The nanobody covered a surface of a DJ-1/PfpI family protein from Paenibacillus odorifer where exposed helix residues lie beside hydrophobic strand residues and a charged loop. All structures and effects on binding described here were inferred by computation, and none was observed experimentally.

Target sequence: MRKEVLMFLSNGYADWESGYISAELNKPESEYKVSTVALTSDNVKSMGGFTVVPDYTIDSLPAQYEMLILIGGTGWKDNSAITPVIEKCLQESVPIAAICDATTFFG

Starting nanobody: QVQLQESGGGLVQAGGSLRLSCAASGNIFSIISYGWYRQAPGKEREFVAGILITLPTYADSVKGRFTISRDNAKNTVYLQMNSLKPEDTAVYYCAARDLMTGAEYWGQGTQVTVSS

Modelled complex:
Amino acid sequence: MRKEVLMFLSNGYADWESGYISAELNKPESEYKVSTVALTSDNVKSMGGFTVVPDYTIDSLPAQYEMLILIGGTGWKDNSAITPVIEKCLQESVPIAAICDATTFFG
Amino acid sequence: QVQLQESGGGLVQAGGSLRLSCAASGNIFSIISYGWYRQAPGKEREFVAGILITLPTYADSVKGRFTISRDNAKNTVYLQMNSLKPEDTAVYYCAARDLMTGAEYWGQGTQVTVSS
């Protein structure tokens, strides 16, 4: 059974970050699978103009996952609703990775 | 440019252990993916282990015996090789991929020889 990695996307997310990470982790030889998470069930539009239907919302996350990845992009200024998910990851020792612009959320 | 320098290879008896190191230097800000590959004489280069961020992946032939890890403070990736077998004899190469440019970088390789 492949281990689930959650990739958080918000409007304006960086296609090259999400594309590279998901392509690598979803390879047949990988032990991982990637699922997408958004703040709501609304579709998410990338910086490159693609529309993604999220697999989960912050209110519908799976019980266990290996890592939460925060994809950067131009829309990070108003993602405060992700805070309870981040706090839960810290409490349960689930690794969190913030890519590029997503690091500004913590600082 | 990114430079990768492997070290830690050598001669070891079957059942023994070695730790390979790959020191990364240069413009490494966008490097989130590292890997180890190996090539035995007369064979094609094959994947051994990779690490994306902190998530490791292993070839079936080494799973349970080898461990990849990284030390971000030292910009170094390690391959701990335990329970070595003669079939692990090869030149081991470190590789990295730049997230922003897609460029691939390779070290010059380090010889590992496992005697029976």
């Amino acid at each position: 059974m492949r281990k689930e990695v959650l990739m958080f996307l918000s409007n304006g997310y960086a296609d090259w970050e999400s594309g590279y990470i998901s392509a690598e982790l979803n390879k047949p030889e990988s032990e991982y699978k990637v699922s997408t998470v958004a703040l709501t069930s609304d579709n998410v539009k990338s910086m490159g103009g693609f529309t993604v239907v999220p697999d989960y919302t912050i209110d519908s996350l799976p019980a266990q996952y290996e890592m939460l990845i925060l994809i950067g992009g131009t829309g990070w200024k108003d993602n405060s609703a992700i805070t309870p998910v981040i706090e839960k990851c810290l409490q349960e020792s689930v690794p969190i990775a913030a890519i590029c612009d997503a690091t500004t959320f913590f600082g | 440019q990114v430079q990768l320098q492997e070290s830690g290879g050598g001669l070891v008896q079957a059942g023994g252990s070695l730790r390979l190191s790959c020191a990364a230097s240069g413009n490494i800000f966008s490097i989130i993916s590292y890997g180890w590959y190996r090539q035995a004489p007369g064979k094609e280069r094959e994947f051994v282990a990779g690490i994306l961020i902190t998530l490791p992946t292993y070839a079936d032939s080494v799973k349970g015996r080898f461990t990849i890890s990284r030390d971000n403070a030292k910009n170094t990736v390690y391959l701990q090789m335990n329970s070595l077998k003669p079939e692990d004899t090869a030149v081991y190469y470190c590789a990295a991929r730049d997230l922003m440019t897609g460029a691939e970088y390779w070290g010059q390789g380090t010889q590992v020889t496992v005697s029976s």

Residues were numbered sequentially along each chain, without an antibody numbering scheme. Those labelled "target" belong to the target, and all others to the nanobody. Each mutant was made from and compared with the parent, the best design up to that point.

## Mutant 1: position 57

Tyrosine in place of Thr57, in CDR2, left predicted binding about unchanged and was not kept. Threonine had only grazed target Glu29, Ser30 and Tyr32, and the larger ring made similarly marginal contact with target Glu24 and Glu31.

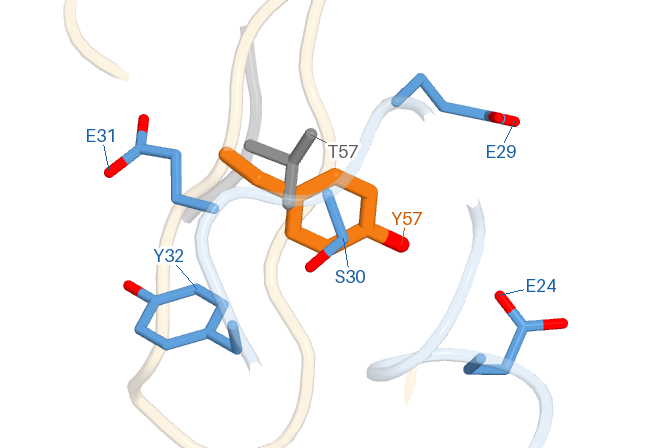
Tyrosine in place of Thr57 near target Glu24, Glu29, Ser30, Glu31 and Tyr32, with the old side chain gray, the new one orange and target residues blue. Dashes in these pictures mark polar contacts in a single prediction; the discussion ignores those that don't recur across predictions.

## Mutant 2: position 32

With phenylalanine in place of Ile32, in CDR1, the nanobody was predicted to bind more weakly. Isoleucine had rested against Tyr20 and Ile21 of the target helix. The mutant could not be placed reliably, perhaps because the rigid ring lacked room among its neighbors.

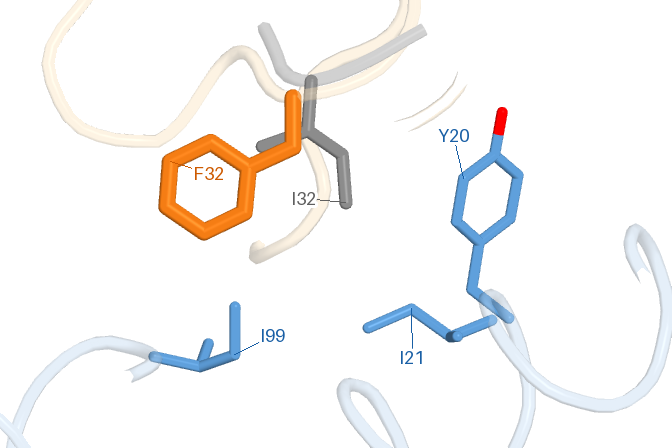
Phenylalanine in place of Ile32, with target Tyr20, Ile21 and Ile99.

## Mutant 3: positions 32 and 55

Valine in place of Ile32, together with tyrosine in place of Leu55 in CDR2, was computed to be strongly unfavorable. Leu55 had nestled against target Leu25, Tyr32 and Met67. No dependable binding mode emerged. Shortening residue 32 or crowding the hydrophobic patch with a phenol could each have been responsible.

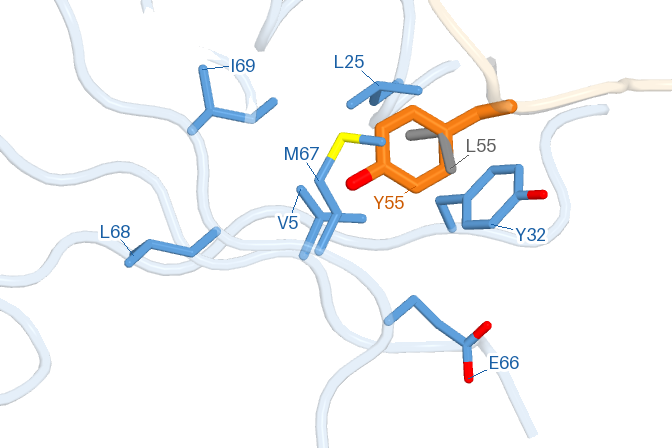
Tyrosine in place of Leu55, overlaid on the parent's pose, near target Val5, Leu25, Tyr32 and Met67.

## Mutant 4: positions 52 and 97

A mutant with histidine in place of Leu52 (CDR2) and valine in place of Arg97 (CDR3) was far less likely to bind, by the model. Leu52 had contacted target Ile21 and Leu25, while Arg97 had lain against target Tyr20. The new pose was uncertain. A polar ring plausibly suited the aliphatic patch poorly, and valine lacked arginine's reach and charge, but the two effects were not separated.

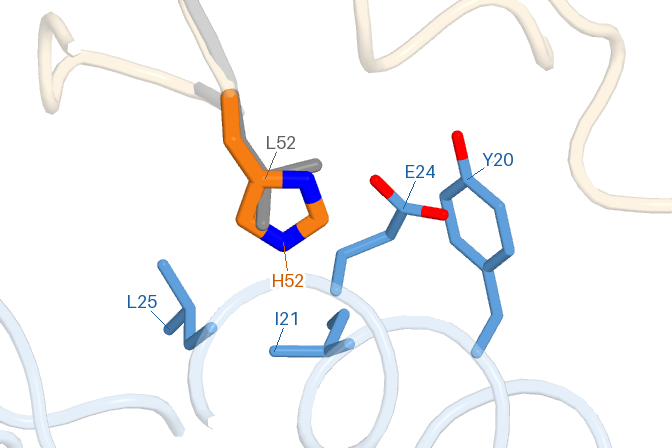
Histidine in place of Leu52, overlaid on the parent's pose, with target Tyr20, Ile21, Glu24 and Leu25.

## Mutant 5: position 33

Threonine in place of Ser33, in CDR1, was computed to be neutral, and serine stayed. Both hydroxyl-bearing residues touched and hydrogen-bonded to target Tyr20. An added contact between Leu52 and target Glu24 brought no evident benefit.

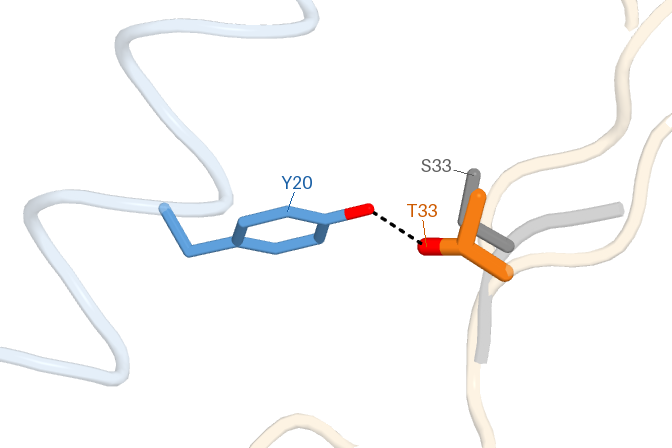
Threonine in place of Ser33, beside target Tyr20.

## Mutant 6: positions 54 and 56

Tryptophan in place of Thr54 and phenylalanine in place of Pro56, both in CDR2, gave a mutant predicted to bind much more weakly. Thr54 had only brushed target Met67, whereas the Pro56 backbone had hydrogen-bonded to target Tyr32. The mutant had no well-defined pose, and either bulky ring might have distorted the loop.

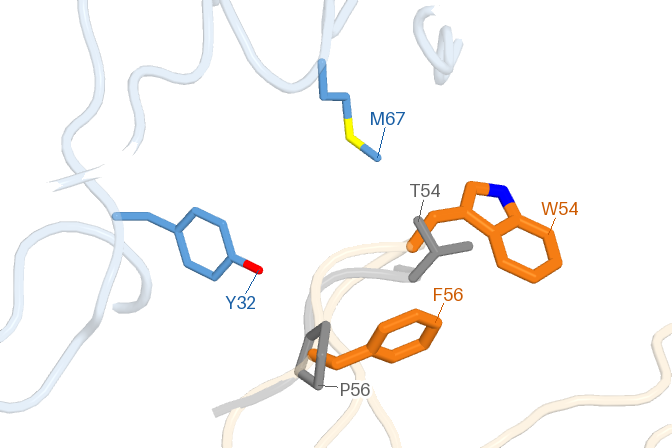
Tryptophan in place of Thr54 and phenylalanine in place of Pro56, with target Tyr32 and Met67.

## Mutant 7: position 99

Phenylalanine in place of Leu99, in CDR3, made binding less likely, by the model. Leucine had fitted against target Glu17 and Tyr20. With the ring, the complex was not predicted reliably, suggesting that extra hydrophobic bulk was no substitute for leucine's shape.

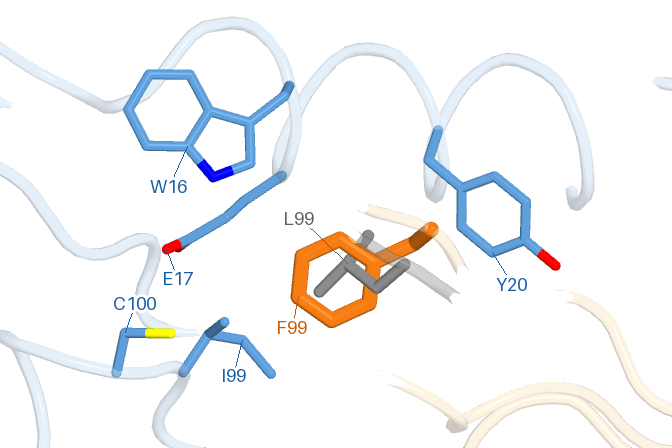
Phenylalanine in place of Leu99, near target Trp16, Glu17 and Tyr20.

## Mutant 8: position 56

On its own, phenylalanine in place of Pro56 was computed to be highly unfavorable. The parent's backbone hydrogen bond to target Tyr32 gave way to an uncertain pose. Proline restricts backbone rotation and may have held CDR2 in shape for that bond. This mutation could by itself account for mutant 6, leaving the effect of Trp54 unknown.

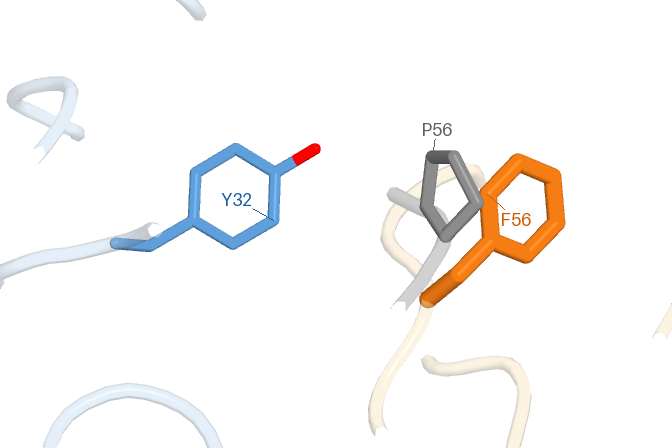
Phenylalanine in place of Pro56, beside target Tyr32.

## Mutant 9: positions 53 and 99

With serine in place of Ile53 (CDR2) and isoleucine in place of Leu99, predicted binding was much weaker. Ile53 had covered Met67, Ile69 and Ala97 on the target strands, a nonpolar patch that a small hydroxyl side chain would be expected to fill poorly. No reliable pose was found, however, and the altered branching at position 99 might also have contributed.

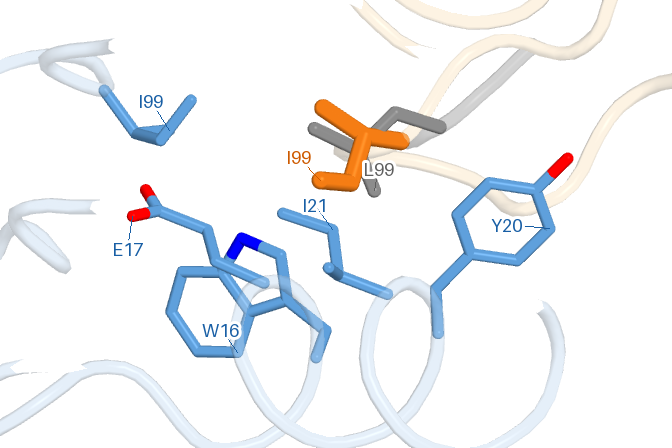
Isoleucine in place of Leu99, near target Trp16, Glu17, Tyr20 and Ile21.

## Mutant 10: position 33

Lysine in place of Ser33 was predicted to tighten binding, and this mutant became the parent. Serine's hydrogen bond to target Tyr20 was exchanged for a salt bridge with target Glu24, and Met100 gained contact with target Cys100. Lysine's length and positive charge probably let it engage a carboxylate that neither serine nor threonine had reached.

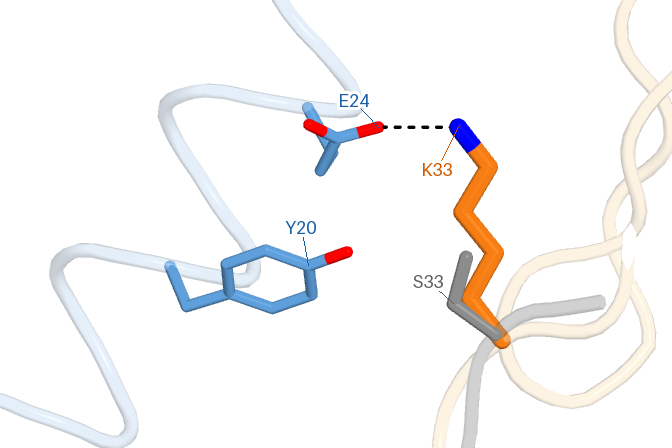
Lysine in place of Ser33, with target Tyr20 and Glu24.

## Mutant 11: position 57

In the Lys33 parent, tyrosine in place of Thr57 was computed to be favorable and was carried forward. Threonine had scarcely met target Tyr32, whereas tyrosine hydrogen-bonded to target Glu24 and lay against both it and target Ser30. Lys33 and Leu52 also gained packing against that glutamate. The same mutation had been neutral in mutant 1, so Lys33 may have positioned the glutamate or the nanobody to accommodate the ring.

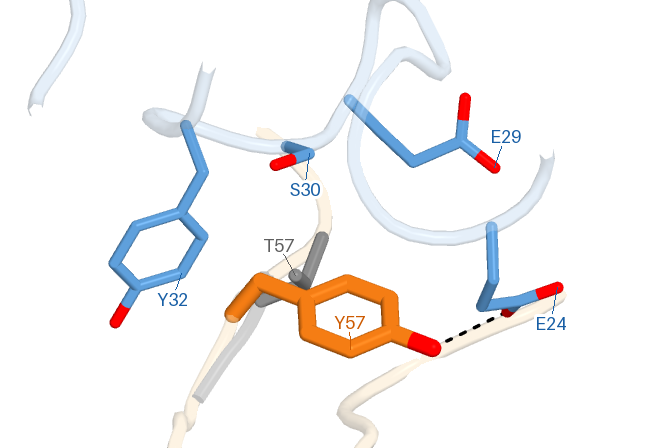
Tyrosine in place of Thr57, with target Glu24, Glu29, Ser30 and Tyr32.

## Mutant 12: position 32

Phenylalanine in place of Ile32, now alongside Lys33 and Tyr57, was predicted to weaken binding. The ring kept the contacts with target Tyr20 and Ile21 and added target Glu24, while Tyr57 reached target Tyr32. However, Leu52 lost target Ile21, Ile53 lost target Ile69, and Tyr57 lost its hydrogen bond. Arg97 also approached the like-charged target Lys27. The ring appeared to have gained its place by displacing CDR2.

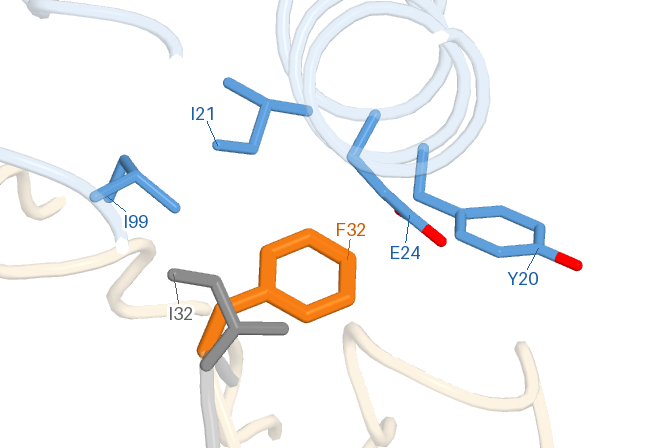
Phenylalanine in place of Ile32, with target Tyr20, Ile21, Glu24 and Ile99.

## Mutant 13: position 57

Lysine in place of Tyr57 left the nanobody much less likely to bind, by the model. Tyrosine had engaged target Glu24 and Ser30, but the lysine mutant had no trustworthy pose despite the nearby target glutamates. Loss of the ring seemed an incomplete explanation, since threonine had been tolerated. A further positive charge near the one already paired with target Glu24 may have been disruptive.

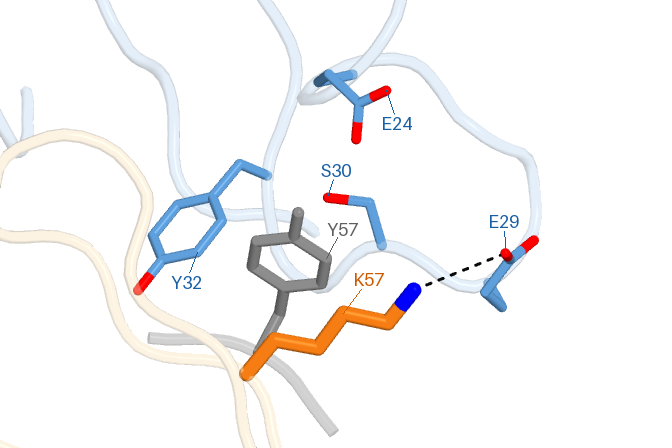
Lysine in place of Tyr57, near target Glu24, Glu29, Ser30 and Tyr32.

## Mutant 14: positions 32 and 52

Phenylalanine in place of Ile32, combined with valine in place of Leu52, was predicted to bind more tightly, and both mutations entered the parent. Phe32 again covered target Tyr20, Ile21 and Glu24. Val52 kept only target Leu25, giving up leucine's contacts with target Ile21 and Glu24. Tyr57 moved from target Glu24 to target Glu31 and Tyr32, and the Tyr58 backbone hydrogen-bonded to target Glu31.

Only Val52 distinguished this design from mutant 12, suggesting that the shorter side chain made room for the ring. Valine was not tested without Phe32.

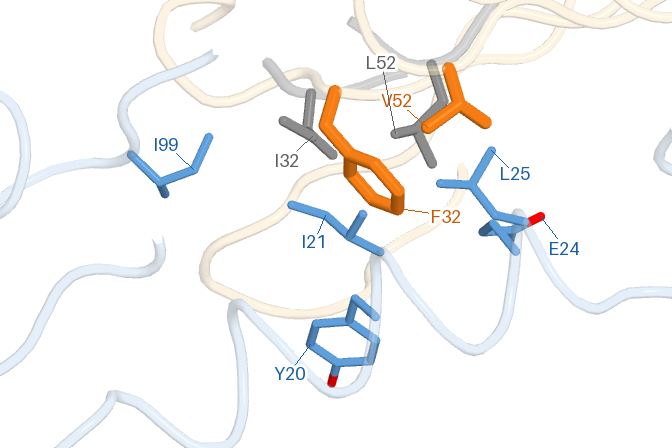
Phenylalanine in place of Ile32 and valine in place of Leu52, with target Tyr20, Ile21, Glu24 and Leu25.

## Mutant 15: position 56

Valine in place of Pro56 was computed to be very unfavorable. The pose became unreliable, so the backbone hydrogen bond to target Tyr32 could no longer be assigned. Valine is close to proline in size, which pointed to backbone geometry, more than bulk, as the likely problem with both replacements.

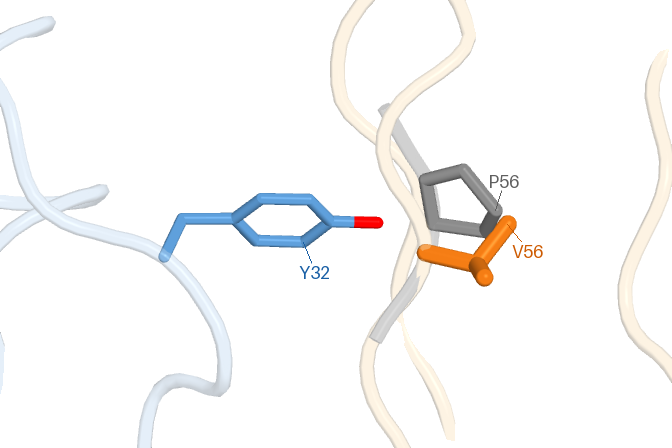
Valine in place of Pro56, beside target Tyr32.

## Mutant 16: position 53

With leucine in place of Ile53, the nanobody was about as likely to bind, by the model, and isoleucine was retained. Leucine preserved contact with target Met67 and Ile69 while trading target Ala97 for target Ile21. The patch apparently accepted either aliphatic shape.

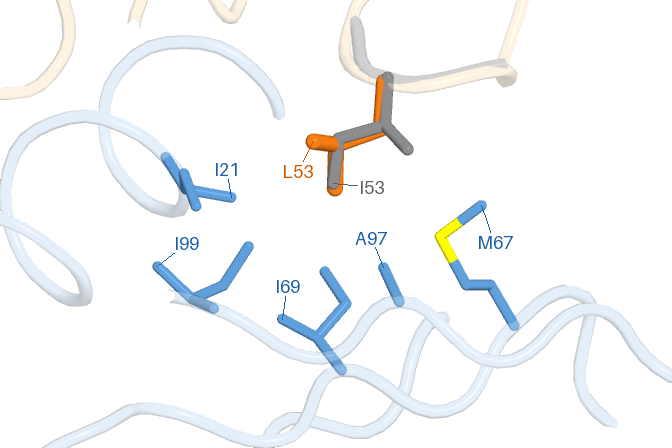
Leucine in place of Ile53, with target Ile21, Met67, Ile69 and Ala97.

## Mutant 17: position 30

Asparagine in place of Ser30, in CDR1, made little difference to predicted binding and was not adopted. Neither residue touched the target consistently. A salt bridge appeared between framework Lys63 and target Glu31, without a clear advantage.

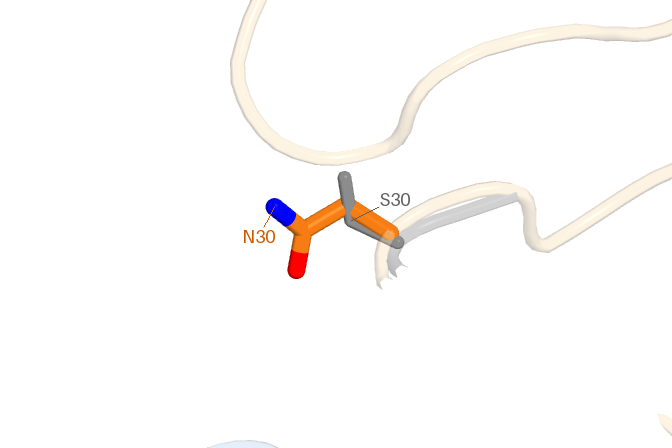
Asparagine in place of Ser30, with no target residue close enough to be drawn.

## Mutant 18: position 32

A mutant with valine in place of Phe32 was predicted to bind far more weakly. Valine reached only target Ile21, losing target Tyr20 and Glu24, and Leu99 also lost target Tyr20. New contacts between Arg97 and target Glu24, and a salt bridge from Lys63 to target Glu31, did not compensate. Valines at both 32 and 52 probably left the helix face poorly covered.

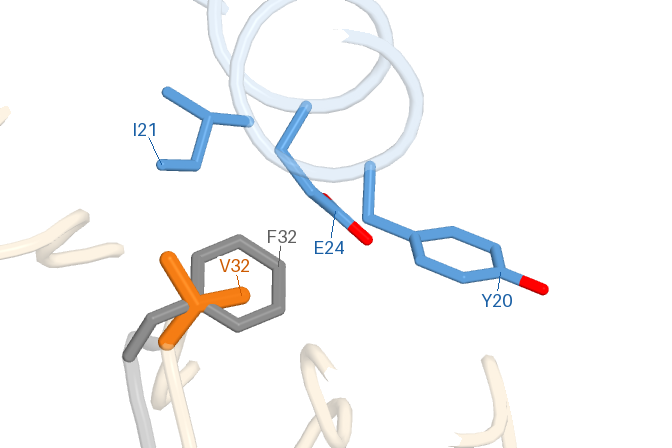
Valine in place of Phe32, with target Tyr20, Ile21 and Glu24.

## The resulting interface

Mutant 14 was the best design overall, carrying Phe32, Lys33, Val52 and Tyr57. It was predicted to bind much more tightly than the starting nanobody, and its interface was modelled with confidence.

Final sequence: QVQLQESGGGLVQAGGSLRLSCAASGNIFSIFKYGWYRQAPGKEREFVAGIVITLPYYADSVKGRFTISRDNAKNTVYLQMNSLKPEDTAVYYCAARDLMTGAEYWGQGTQVTVSS

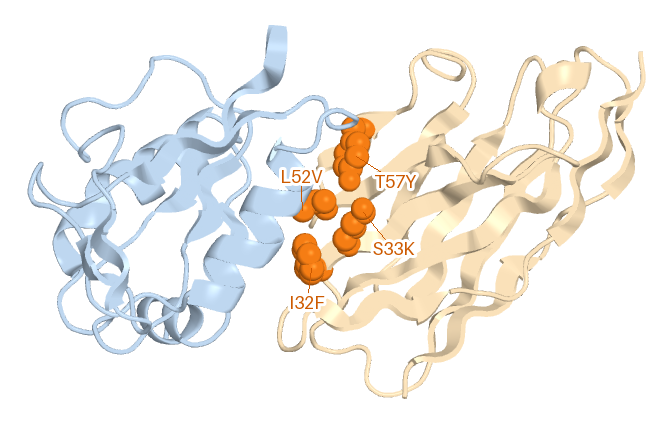
The final complex, with the target pale blue, the nanobody pale orange and side chains that differ from the start as orange spheres.

On the target helix, the predictions favored hydrophobic cover of well-matched size: Phe32 over target Tyr20 and Ile21, paired with the smaller Val52 against target Leu25, and leucine at 99 against target Glu17, Tyr20 and Ile21. They also favored a long, positive side chain at 33. In the final model, Lys33 and Arg97 both formed salt bridges with target Glu24, although both lay near the like-charged target Lys27.

On the target strands, the favored designs had isoleucine or leucine at 53 against target Met67 and Ile69, and kept Leu55 against target Val5, Leu25, Tyr32 and Met67. Proline was preferred at 56, where the backbone bonded to target Tyr32. With Lys33 present, tyrosine was preferred at 57, where it finally lay along target residues 29 to 32.

The predictions argued against replacing Pro56, placing lysine at 57 or phenylalanine at 99, combining Phe32 with Leu52, and shrinking both 32 and 52 to valine. Polar residues at 52, 53 and 55 appeared only in unfavorable double mutants, so the case against them was less certain.